Side Chains at an Interface: Redesigning a Minibinder Against a DUF488 Domain-Containing Protein

The target was a DUF488 domain-containing protein from Dictyobacteraceae, possibly a single domain of a longer chain. The binder was a 93-residue minibinder. All structures and all effects on binding described here were computed, not measured.

Target sequence: MQQPGKVYALGYANPMIDQKLHEAMTDPRCLLIDIRYRPISRWRPEWRKSTLQATWGTRYIHMQPLGNINYHTPELPIQLADPTECIKELAQLLQSGTSLVLLCACKNYDTCHRRTVVNLLNKAVPNLEVIQ

Starting design: MKSSSPVLAVRFKNGKIEEEPSPNVNLSKKSIEIIKKKAREIAKEYGVDDLEMLVFLKDKNGKEIYNLIVVLPSGRLLFYTLSNNKIRRVEVR

Predicted complex (target, then binder):
């Protein structure tokens, strides 16, 4: 009987992000899943896709279909680009014991599309452990 | 849970393959070549210039069974297993 992996739902605007990310990634089985529609950062180059790829190598995966297509317009509702197959794929990873960091920019979990992604994963993997 | 990390990472980029084995790798050279061949086949099948493959040890109960996770440029994942020098696709339901 295998326990599912954990989800770390992290946004890099959180002042504790460096500690939280490195703590989660201490587990070598844990993968960094970038769920931004565009993995860019104007003012913080350490959170650009190229920098994250250089730091984490193959443990970094950008999953654009889990991105919020309305990321640039906060007045619009959260709309994930094409989540269905990516959610199944992440659920399979979790059920195999792989943990995931879901990374986006926002500080506030409750207003971020990462909560939308977590809700979808909870439906696919019951009793999922989620850490913010 | 399982105290395992990827035992091999493979990057296929523009026809070139690079591999990065774990220091504690039990993976044979034959298995590595089978995996590298599969990475080229997947790249051709999906028409991609780039992909990554992560290889995890699944079980040690007298058999070497490996889970292979392929990351396509879109961010989509493919799942395979390697057992007895054969790679089989795992369909995601």
């Amino acid at each position: 009987m295998q326990q599912p992996g954990k989800v770390y739902a992290l946004g890099y605007a959180n002042p504790m992000i460096d500690q939280k990310l490195h703590e989660a990634m201490t587990d070598p089985r844990c993968l960094l899943i970038d769920i931004r529609y565009r993995p860019i950062s104007r003012w913080r180059p350490e959170w650009r896709k190229s920098t994250l790829q250089a730091t984490w190598g193959t443990r970094y995966i950008h999953m654009q279909p889990l991105g919020n297509i309305n990321y640039h317009t906060p007045e619009l509702p959260i709309q994930l680009a094409d989540p269905t197959e990516c959610i199944k794929e992440l659920a399979q990873l979790l059920q195999s014991g792989t943990s995931l960091v879901l990374l986006c920019a926002c500080k506030n979990y409750d207003t971020c599309h990462r909560r939308t992604v977590v809700n979808l994963l909870n439906k696919a993997v019951p009793n999922l452990e989620v850490i913010q | 849970m399982k105290s395992s990390s990827p035992v091999l990472a493979v990057r296929f980029k523009n026809g070139k393959i690079e591999e990065e084995p774990s220091p504690n790798v039990n993976l044979s050279k034959k298995s590595i070549e089978i995996i590298k061949k599969k990475a080229r086949e997947i790249a051709k099948e999906y028409g991609v210039d780039d992909l990554e493959m992560l290889v995890f040890l699944k079980d040690k109960n007298g058999k070497e069974i490996y889970n292979l996770i392929v990351v396509l440029p879109s961010g989509r994942l493919l799942f395979y297993t390697l057992s007895n020098n054969k790679i089989r696709r795992v369909e995601v339901r």

The starting design was modelled with one face of its strands, plus loop residues near both chain ends, against the target. Near one edge, the binder's Ser5 sat on target Pro28 and its Phe56 on target Arg29. In the middle, binder residues Ala9, Arg11, Glu52 and Leu54 gathered around target Thr58, while Val71 met target Ile61. At the other edge lay a target helix. There the binder's Arg76 formed a salt bridge with target Glu89 and also packed against Glu85. The backbone of the binder's Leu77 hydrogen-bonded to Glu89, and its side chain, with those of Ile69 and Phe79, covered target Leu93. Binder Val92 rested on target Lys88 and Glu89. This was the working design at the outset, and each candidate was compared with the working design of its moment.

The first candidate carried four mutations, Lys2 to Tyr, Arg11 to Ala, Leu54 to Phe and Leu77 to Phe, and it scored far below the starting design. Lys2 had made no steady contact, but the other three positions touched the target: Arg11 and Leu54 at Thr58, Leu77 at Glu89 and Leu93. The model could not place the altered binder with confidence, so there were no new contacts to read. Two bulky aromatic rings in place of leucines may have been hard to fit, but the four changes came together and none can be singled out. The starting design stayed in place.

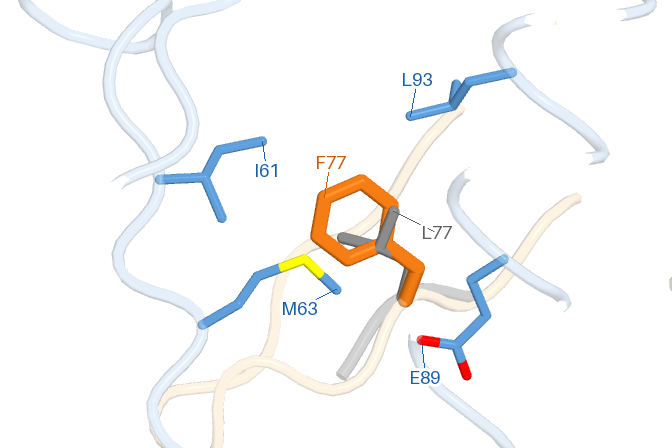
Leu77 to Phe in the first candidate, laid onto the earlier design's pose, with the old side chain gray, the new one orange, and target residues Ile61, Met63, Glu89 and Leu93 blue. Only one of the repeated predictions is pictured each time, with dashes for its possible hydrogen bonds; a bond that most other predictions lack is treated as absent in the text.

The next candidate had a single mutation, Leu54 to Ile, in the middle of the third strand. It was a far better predicted binder and became the working design. Leu54 had packed on target Thr58; Ile54 kept that contact and also reached target Leu31. The binder's Arg11 lost its packing on Thr58, evidently without much predicted cost. Since isoleucine is as greasy as leucine but shaped differently, a better fit beside Leu31 and Thr58 is a reasonable inference.

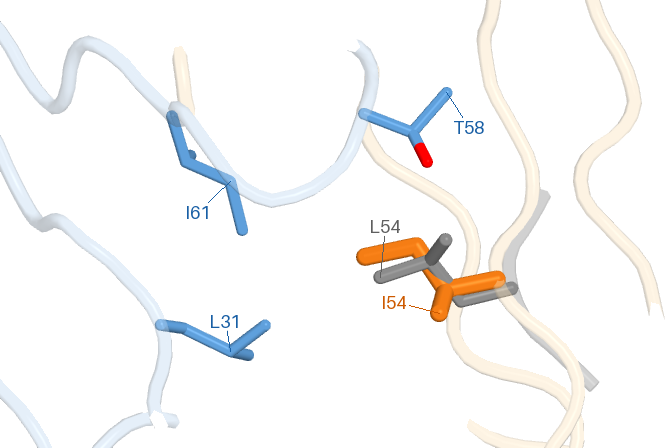
Leu54 to Ile, with target residues Leu31, Thr58 and Ile61.

Then came two mutations in the loop at the binder's C-terminal end, Glu91 to Pro and Arg93 to Gln. Together they ranked better, and both were carried forward. Glu91 had made no steady contact, and Pro91 only grazed target Gln92. Arg93 had lightly touched target Lys88; Gln93 touched both Lys88 and Gln92. Taking a positive charge away from a lysine may have helped, though the pair was never separated. Elsewhere, the binder's Ser3 gained a hydrogen bond to target Asp27.

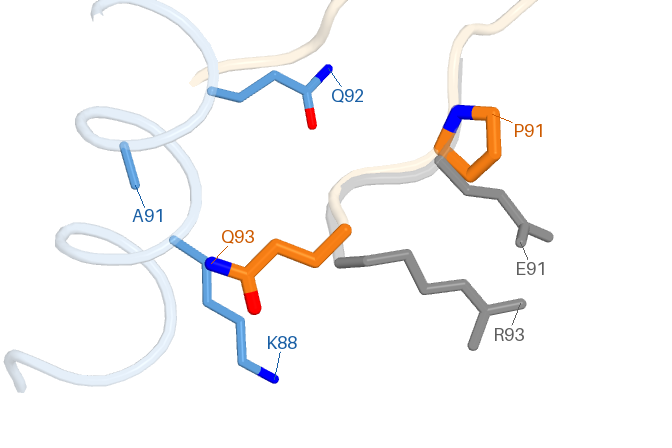
Arg93 to Gln and Glu91 to Pro, with target residues Lys88, Ala91 and Gln92.

Ser4 to Asn and Glu20 to His, both in loops, made up the following candidate, and the pair was predicted to be badly damaging. The contacts do not say why. Asn4 brushed target Pro28 and Arg29 just as Ser4 had, and position 20 had no steady contact before or after. The working design was kept.

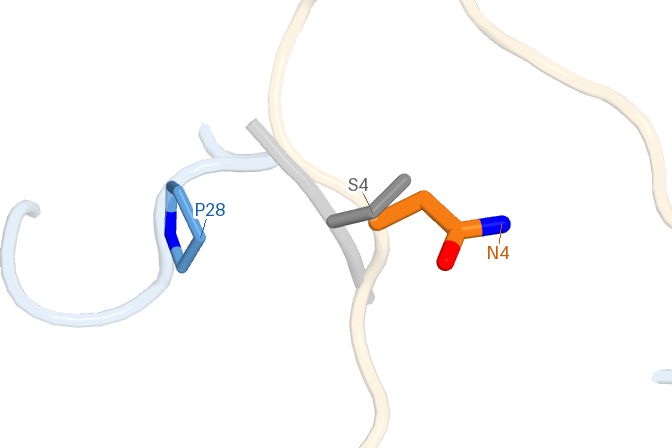
Ser4 to Asn, with target residue Pro28.

Another candidate combined Pro6 to Leu, Glu52 to Arg, Gly75 to Lys and Phe79 to His. It was expected to reduce affinity severely, and it was dropped. In the working design, Phe79 lay across target Glu89, Gln92 and Leu93, and Glu52 packed on Thr58. Pro6 and Gly75 made only light contacts, Pro6 with Pro28 and Arg59, Gly75 with His62, Met63 and Cys86. No trustworthy placement came back for the mutant. Histidine is smaller and more polar than phenylalanine, which may suit Leu93 poorly, but any of the four could have contributed.

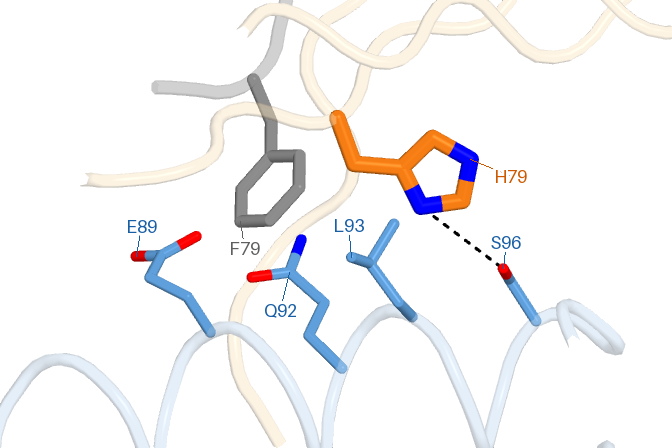
Phe79 to His, with target residues Glu89, Gln92, Leu93 and Ser96.

Arg11 to Thr was tested alone, and it ranked worse. The working design therefore did not change. Arg11, on the first strand, had by now only a slight contact with target Thr58, and Thr11 made the same slight contact. The listed contacts leave this loss unexplained.

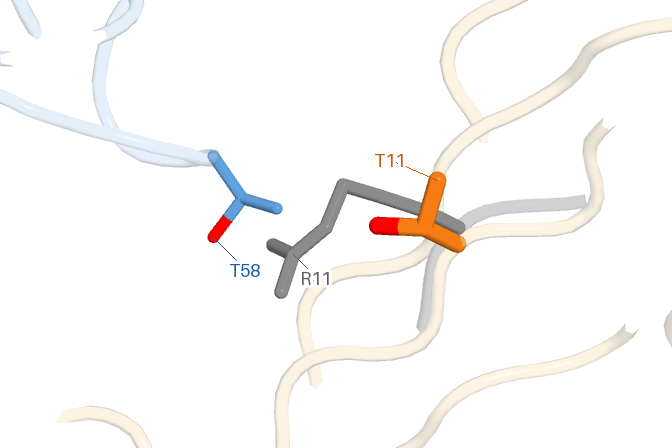
Arg11 to Thr, with target residue Thr58.

Ser4 to Asn returned, this time by itself, and scored level with the working design, which was retained. Asn4 again only skimmed target Pro28 and Arg29, and the hydrogen bond from binder Ser3 to Asp27 disappeared. Because this mutation alone was tolerated, the heavy loss seen when it was paired with Glu20 to His probably came from the histidine, or from the two acting together.

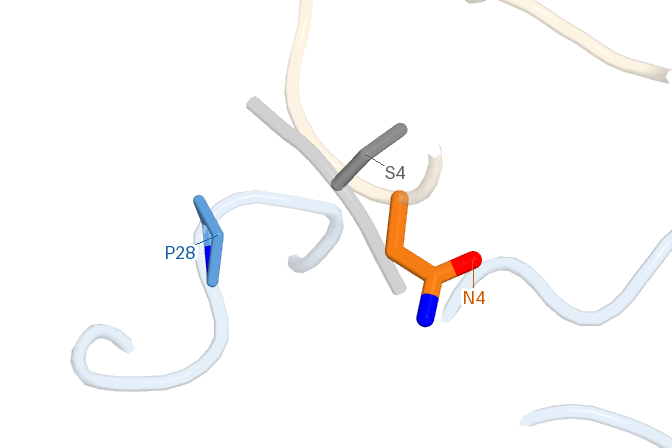
Ser4 to Asn on its own, with target residue Pro28.

At the C-terminal loop, Val92 to Pro was joined by Gln93 to Ser. This candidate was a poorer predicted binder and went no further. Val92 had packed on target Lys88 and Glu89, whereas Pro92 only grazed Gln92. Ser93 kept a light touch on Gln92 but lost Lys88, and the Ser3 hydrogen bond to Asp27 was gone too. The lost packing from valine is a plausible cause, although serine's shorter side chain may share the blame.

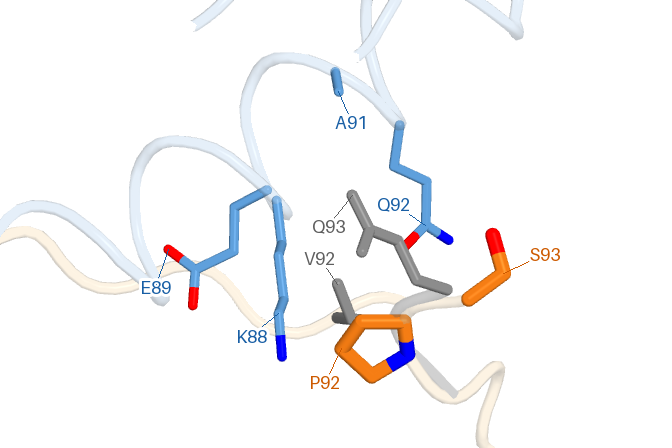
Val92 to Pro and Gln93 to Ser, with target residues Lys88, Glu89, Ala91 and Gln92.

Four strand positions changed together in the next candidate: Ala9 to Gln, Phe56 to Tyr, Ile69 to Leu and Val71 to Leu. It scored far below the working design, which remained. Before the change, Ala9 packed on target Thr58, Phe56 on Arg29, Ile69 on Leu93 and Val71 on Ile61. Afterward the pose was too uncertain to interpret. Three of the new side chains were larger than the old ones, so crowding is possible, but the loss cannot be assigned to any one of them.

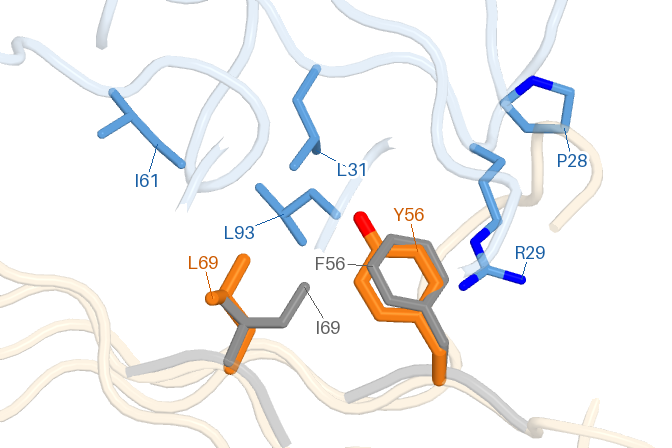
Phe56 to Tyr and Ile69 to Leu, laid onto the earlier design's pose, with target residues Pro28, Arg29, Leu31, Ile61 and Leu93.

Val10 to Gln and Arg76 to Lys came next, and the combination was predicted to be strongly damaging. It was set aside. Val10 had merely grazed Thr58. Arg76 had done more, packing on target Glu85 and Glu89 with a salt bridge to Glu89. Lysine keeps the positive charge, so charge alone apparently did not rescue this pair. With no reliable pose, the share of each mutation stays open.

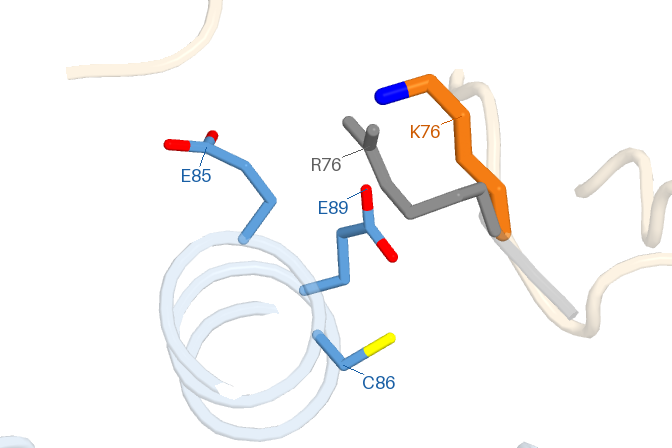
Arg76 to Lys, laid onto the earlier design's pose, with target residues Glu85, Cys86 and Glu89.

The candidate after that held Ile54 to Val, Phe56 to His, Arg76 to Ala and Gln93 to Glu. It ranked far worse, leaving the working design untouched. Ile54 had packed on Thr58, Phe56 on Arg29, and Gln93 had lightly touched Lys88 and Gln92. Arg76 to Ala removed the positive charge facing Glu85 and Glu89, a likely contributor. Still, the four came as a group, and the model offered no dependable placement.

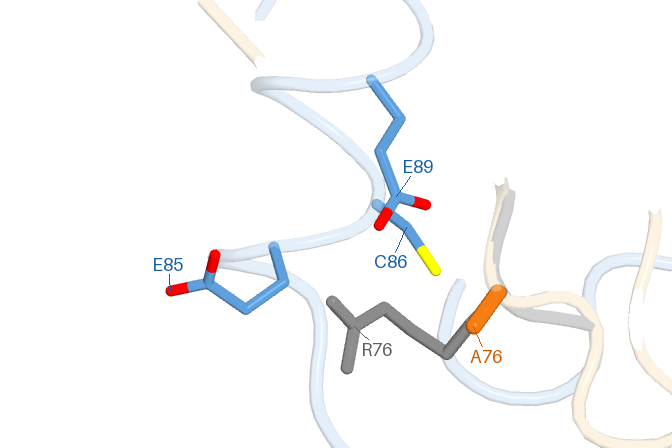
Arg76 to Ala, laid onto the earlier design's pose, with target residues Glu85, Cys86 and Glu89.

Val10 to Ile, a small enlargement on the first strand, made almost no difference to the ranking and was not carried forward. Ile10 grazed target Thr58 as Val10 had. Meanwhile the binder's Glu20 packed on Gly57 and hydrogen-bonded to both the backbone and the side chain of Thr58. Those extra contacts brought no predicted gain.

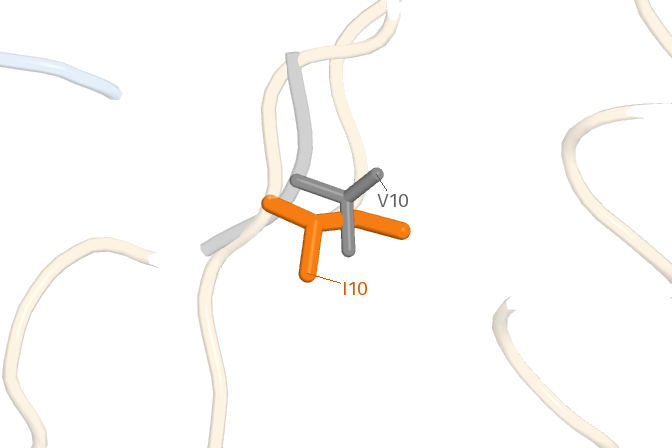
Val10 to Ile, with no target residue close enough to be drawn.

Val10 to Gly and Leu77 to Phe were then tried together, and they were expected to reduce affinity greatly. The working design held its place. Its Leu77 packed on target Ile61, Met63 and Glu89, and its backbone hydrogen-bonded to Glu89. None of this could be traced in the mutant, which had no confident pose. Phenylalanine's bulk may not suit that group of contacts, but glycine, which tends to loosen a strand, changed at the same time.

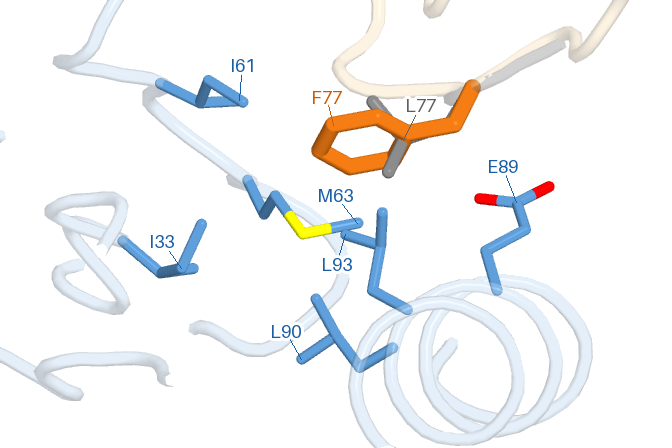
Leu77 to Phe, laid onto the earlier design's pose, with target residues Ile33, Ile61, Met63, Glu89, Leu90 and Leu93.

A further candidate brought four mutations: Ser4 to Asn, Ser5 to Ala, Glu52 to Asn and Val71 to Thr. It ranked better and became the new working design, with all four kept. Asn4 now packed on target Pro28 and Arg29, and Ala5 packed on Pro28, where both serines had made only light contact. Asn52 stayed on Thr58, and Thr71 stayed on Ile61. Glu20 packed on Thr58 and hydrogen-bonded to its backbone and side chain, while the Ser3 hydrogen bond to Asp27 was lost. Nonpolar alanine plausibly suits proline better than serine does. Asn4 had been neutral alone in an earlier background, but the other three were not isolated.

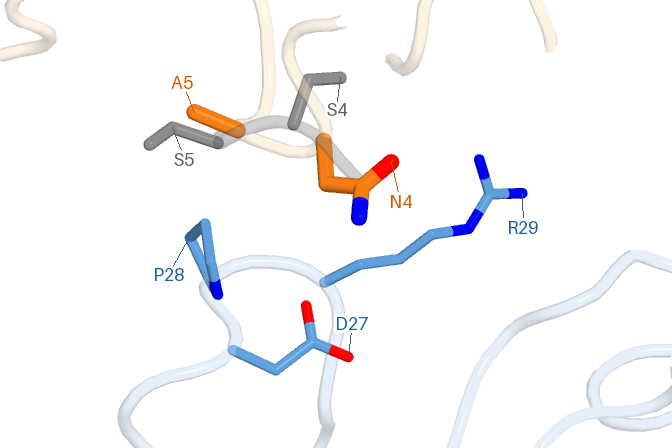
Ser4 to Asn and Ser5 to Ala, with target residues Asp27, Pro28 and Arg29.

Phe79 to Val, on the fifth strand, was tested alone and scored far below the working design, so it was rejected. Phe79 had covered target Glu89, Gln92 and Leu93; Val79 held only Gln92. Binder Ile54 also lost its packing on Thr58. The smaller, non-aromatic side chain probably left too little surface against the helix.

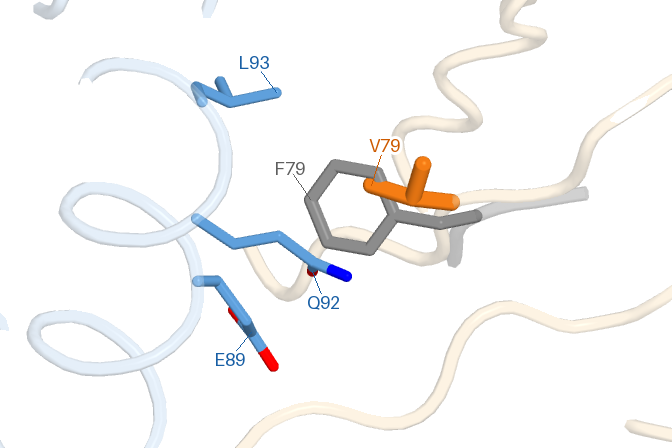
Phe79 to Val, with target residues Glu89, Gln92 and Leu93.

Arg76 to Ile, again a lone mutation, was predicted to be severely damaging, and the arginine stayed. Arg76 had packed on target Glu85 and Glu89 and formed the salt bridge with Glu89. Isoleucine has no charge to offer those two acidic residues, which likely explains much of the loss, though no confident pose was available to show it.

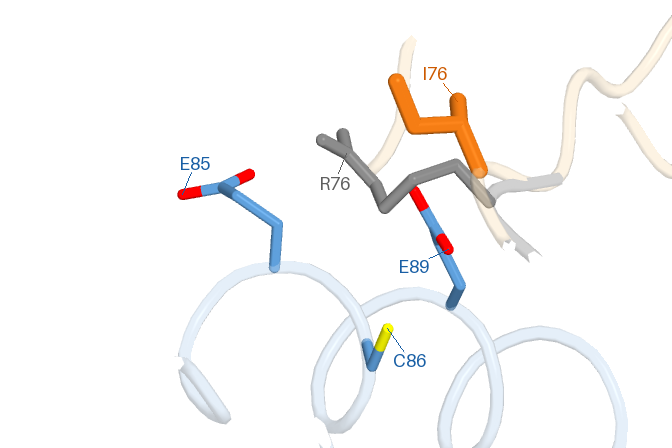
Arg76 to Ile, laid onto the earlier design's pose, with target residues Glu85, Cys86 and Glu89.

Asn4 to Arg, Glu20 to Arg, Leu77 to Trp and Val92 to Ser were then combined, giving a far poorer predicted binder that was discarded. All four positions had been in use: Asn4 on Pro28 and Arg29, Glu20 on Gly57 and Thr58, Leu77 on Ile61, Met63, Glu89 and Leu93, and Val92 on Lys88 and Glu89. An added positive charge at position 4, close to target Arg29, could have been unwelcome. The mutant's placement was unclear, and the individual effects cannot be told apart.

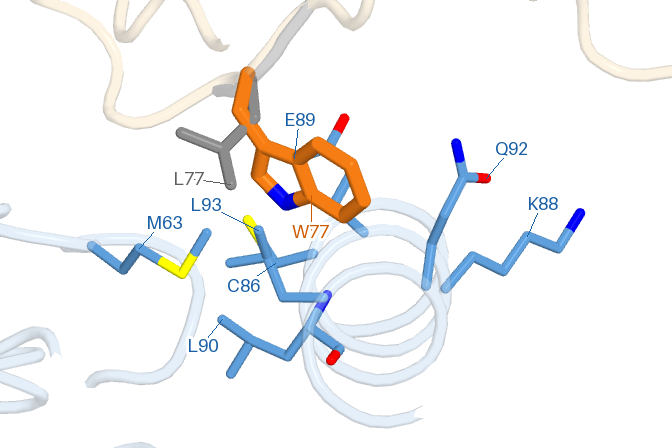
Leu77 to Trp, laid onto the earlier design's pose, with target residues Met63, Cys86, Lys88, Glu89, Leu90, Gln92 and Leu93.

Ile54 to Val, now on its own, ranked worse, and isoleucine was retained. Ile54 had packed on target Thr58, while the smaller Val54 only grazed it. Glu20 also lost its packing and hydrogen bonds at Thr58, and a new contact between binder Pro6 and target Arg59 did not make up the difference. Valine's shorter side chain is the simplest explanation.

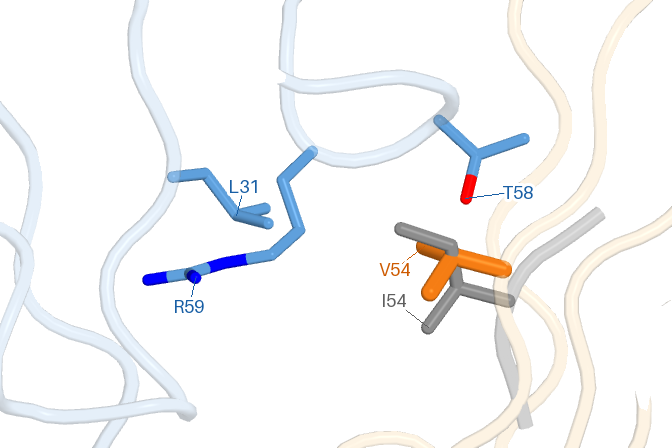
Ile54 to Val, with target residues Leu31, Thr58 and Arg59.

Arg11 to Thr came back, combined with Tyr46 to Lys, the latter on the binder's helix. The pair was predicted to be tolerated, with no real change in rank, and the working design stood. Thr11 made a slight contact with target Thr58 where Arg11 had made no steady one, and position 46 touched nothing before or after. Glu20 lost its packing and hydrogen bonds at Thr58, yet the ranking held, so those contacts do not seem decisive by themselves.

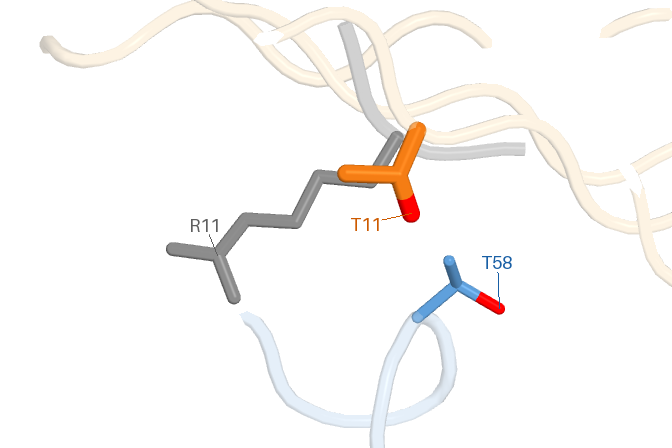
Arg11 to Thr, with target residue Thr58.

The best design overall was therefore the one that had gained Asn4, Ala5, Asn52 and Thr71 on top of Ile54, Pro91 and Gln93. It ranked far better than the starting design, with a confident predicted interface.

Final design: MKSNAPVLAVRFKNGKIEEEPSPNVNLSKKSIEIIKKKAREIAKEYGVDDLNMIVFLKDKNGKEIYNLIVTLPSGRLLFYTLSNNKIRRVPVQ

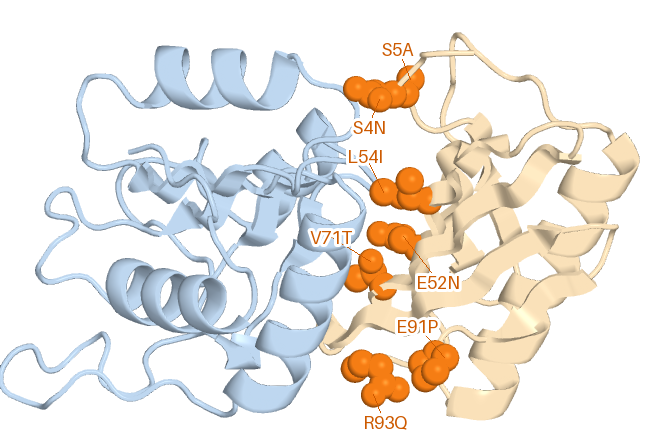
The whole final complex, with the target pale blue, the binder pale orange, and the side chains that differ from the start shown as orange spheres.

What does this target want from a binder? The predictions favor three side chains most clearly, because each was tested alone. Position 54 wants isoleucine against target Thr58: leucine ranked far below it, and valine somewhat below. Position 79 wants a large aromatic side chain, phenylalanine, across Glu89, Gln92 and Leu93. Position 76 wants arginine facing Glu85 and Glu89. Isoleucine there was predicted to be severely damaging, and lysine and alanine appeared only in combinations that ranked far worse.

Other lessons carry more doubt. Leucine looks best kept at position 77, since every candidate with phenylalanine or tryptophan there ranked far worse, always alongside other mutations. Valine at 92 is favored in the same cautious way, as are phenylalanine at 56 and isoleucine at 69. Near Pro28 and Arg29, small, uncharged residues such as Asn4 and Ala5 belonged to the best design, and asparagine at 52 and threonine at 71 came with them. Glutamate at 20 is worth keeping, because histidine and arginine appeared only in candidates that fell far behind, even though its contacts with Thr58 came and went without a consistent effect. Position 10 accepted isoleucine, and position 11 gave mixed results with threonine.

The predictions advise against removing the positive charge opposite the acidic helix residues and against trimming the side chains at 54 and 79. They also urge caution about changing several contact residues at once: one such group ranked better, but most cost the confident pose, and all of them blurred the lesson.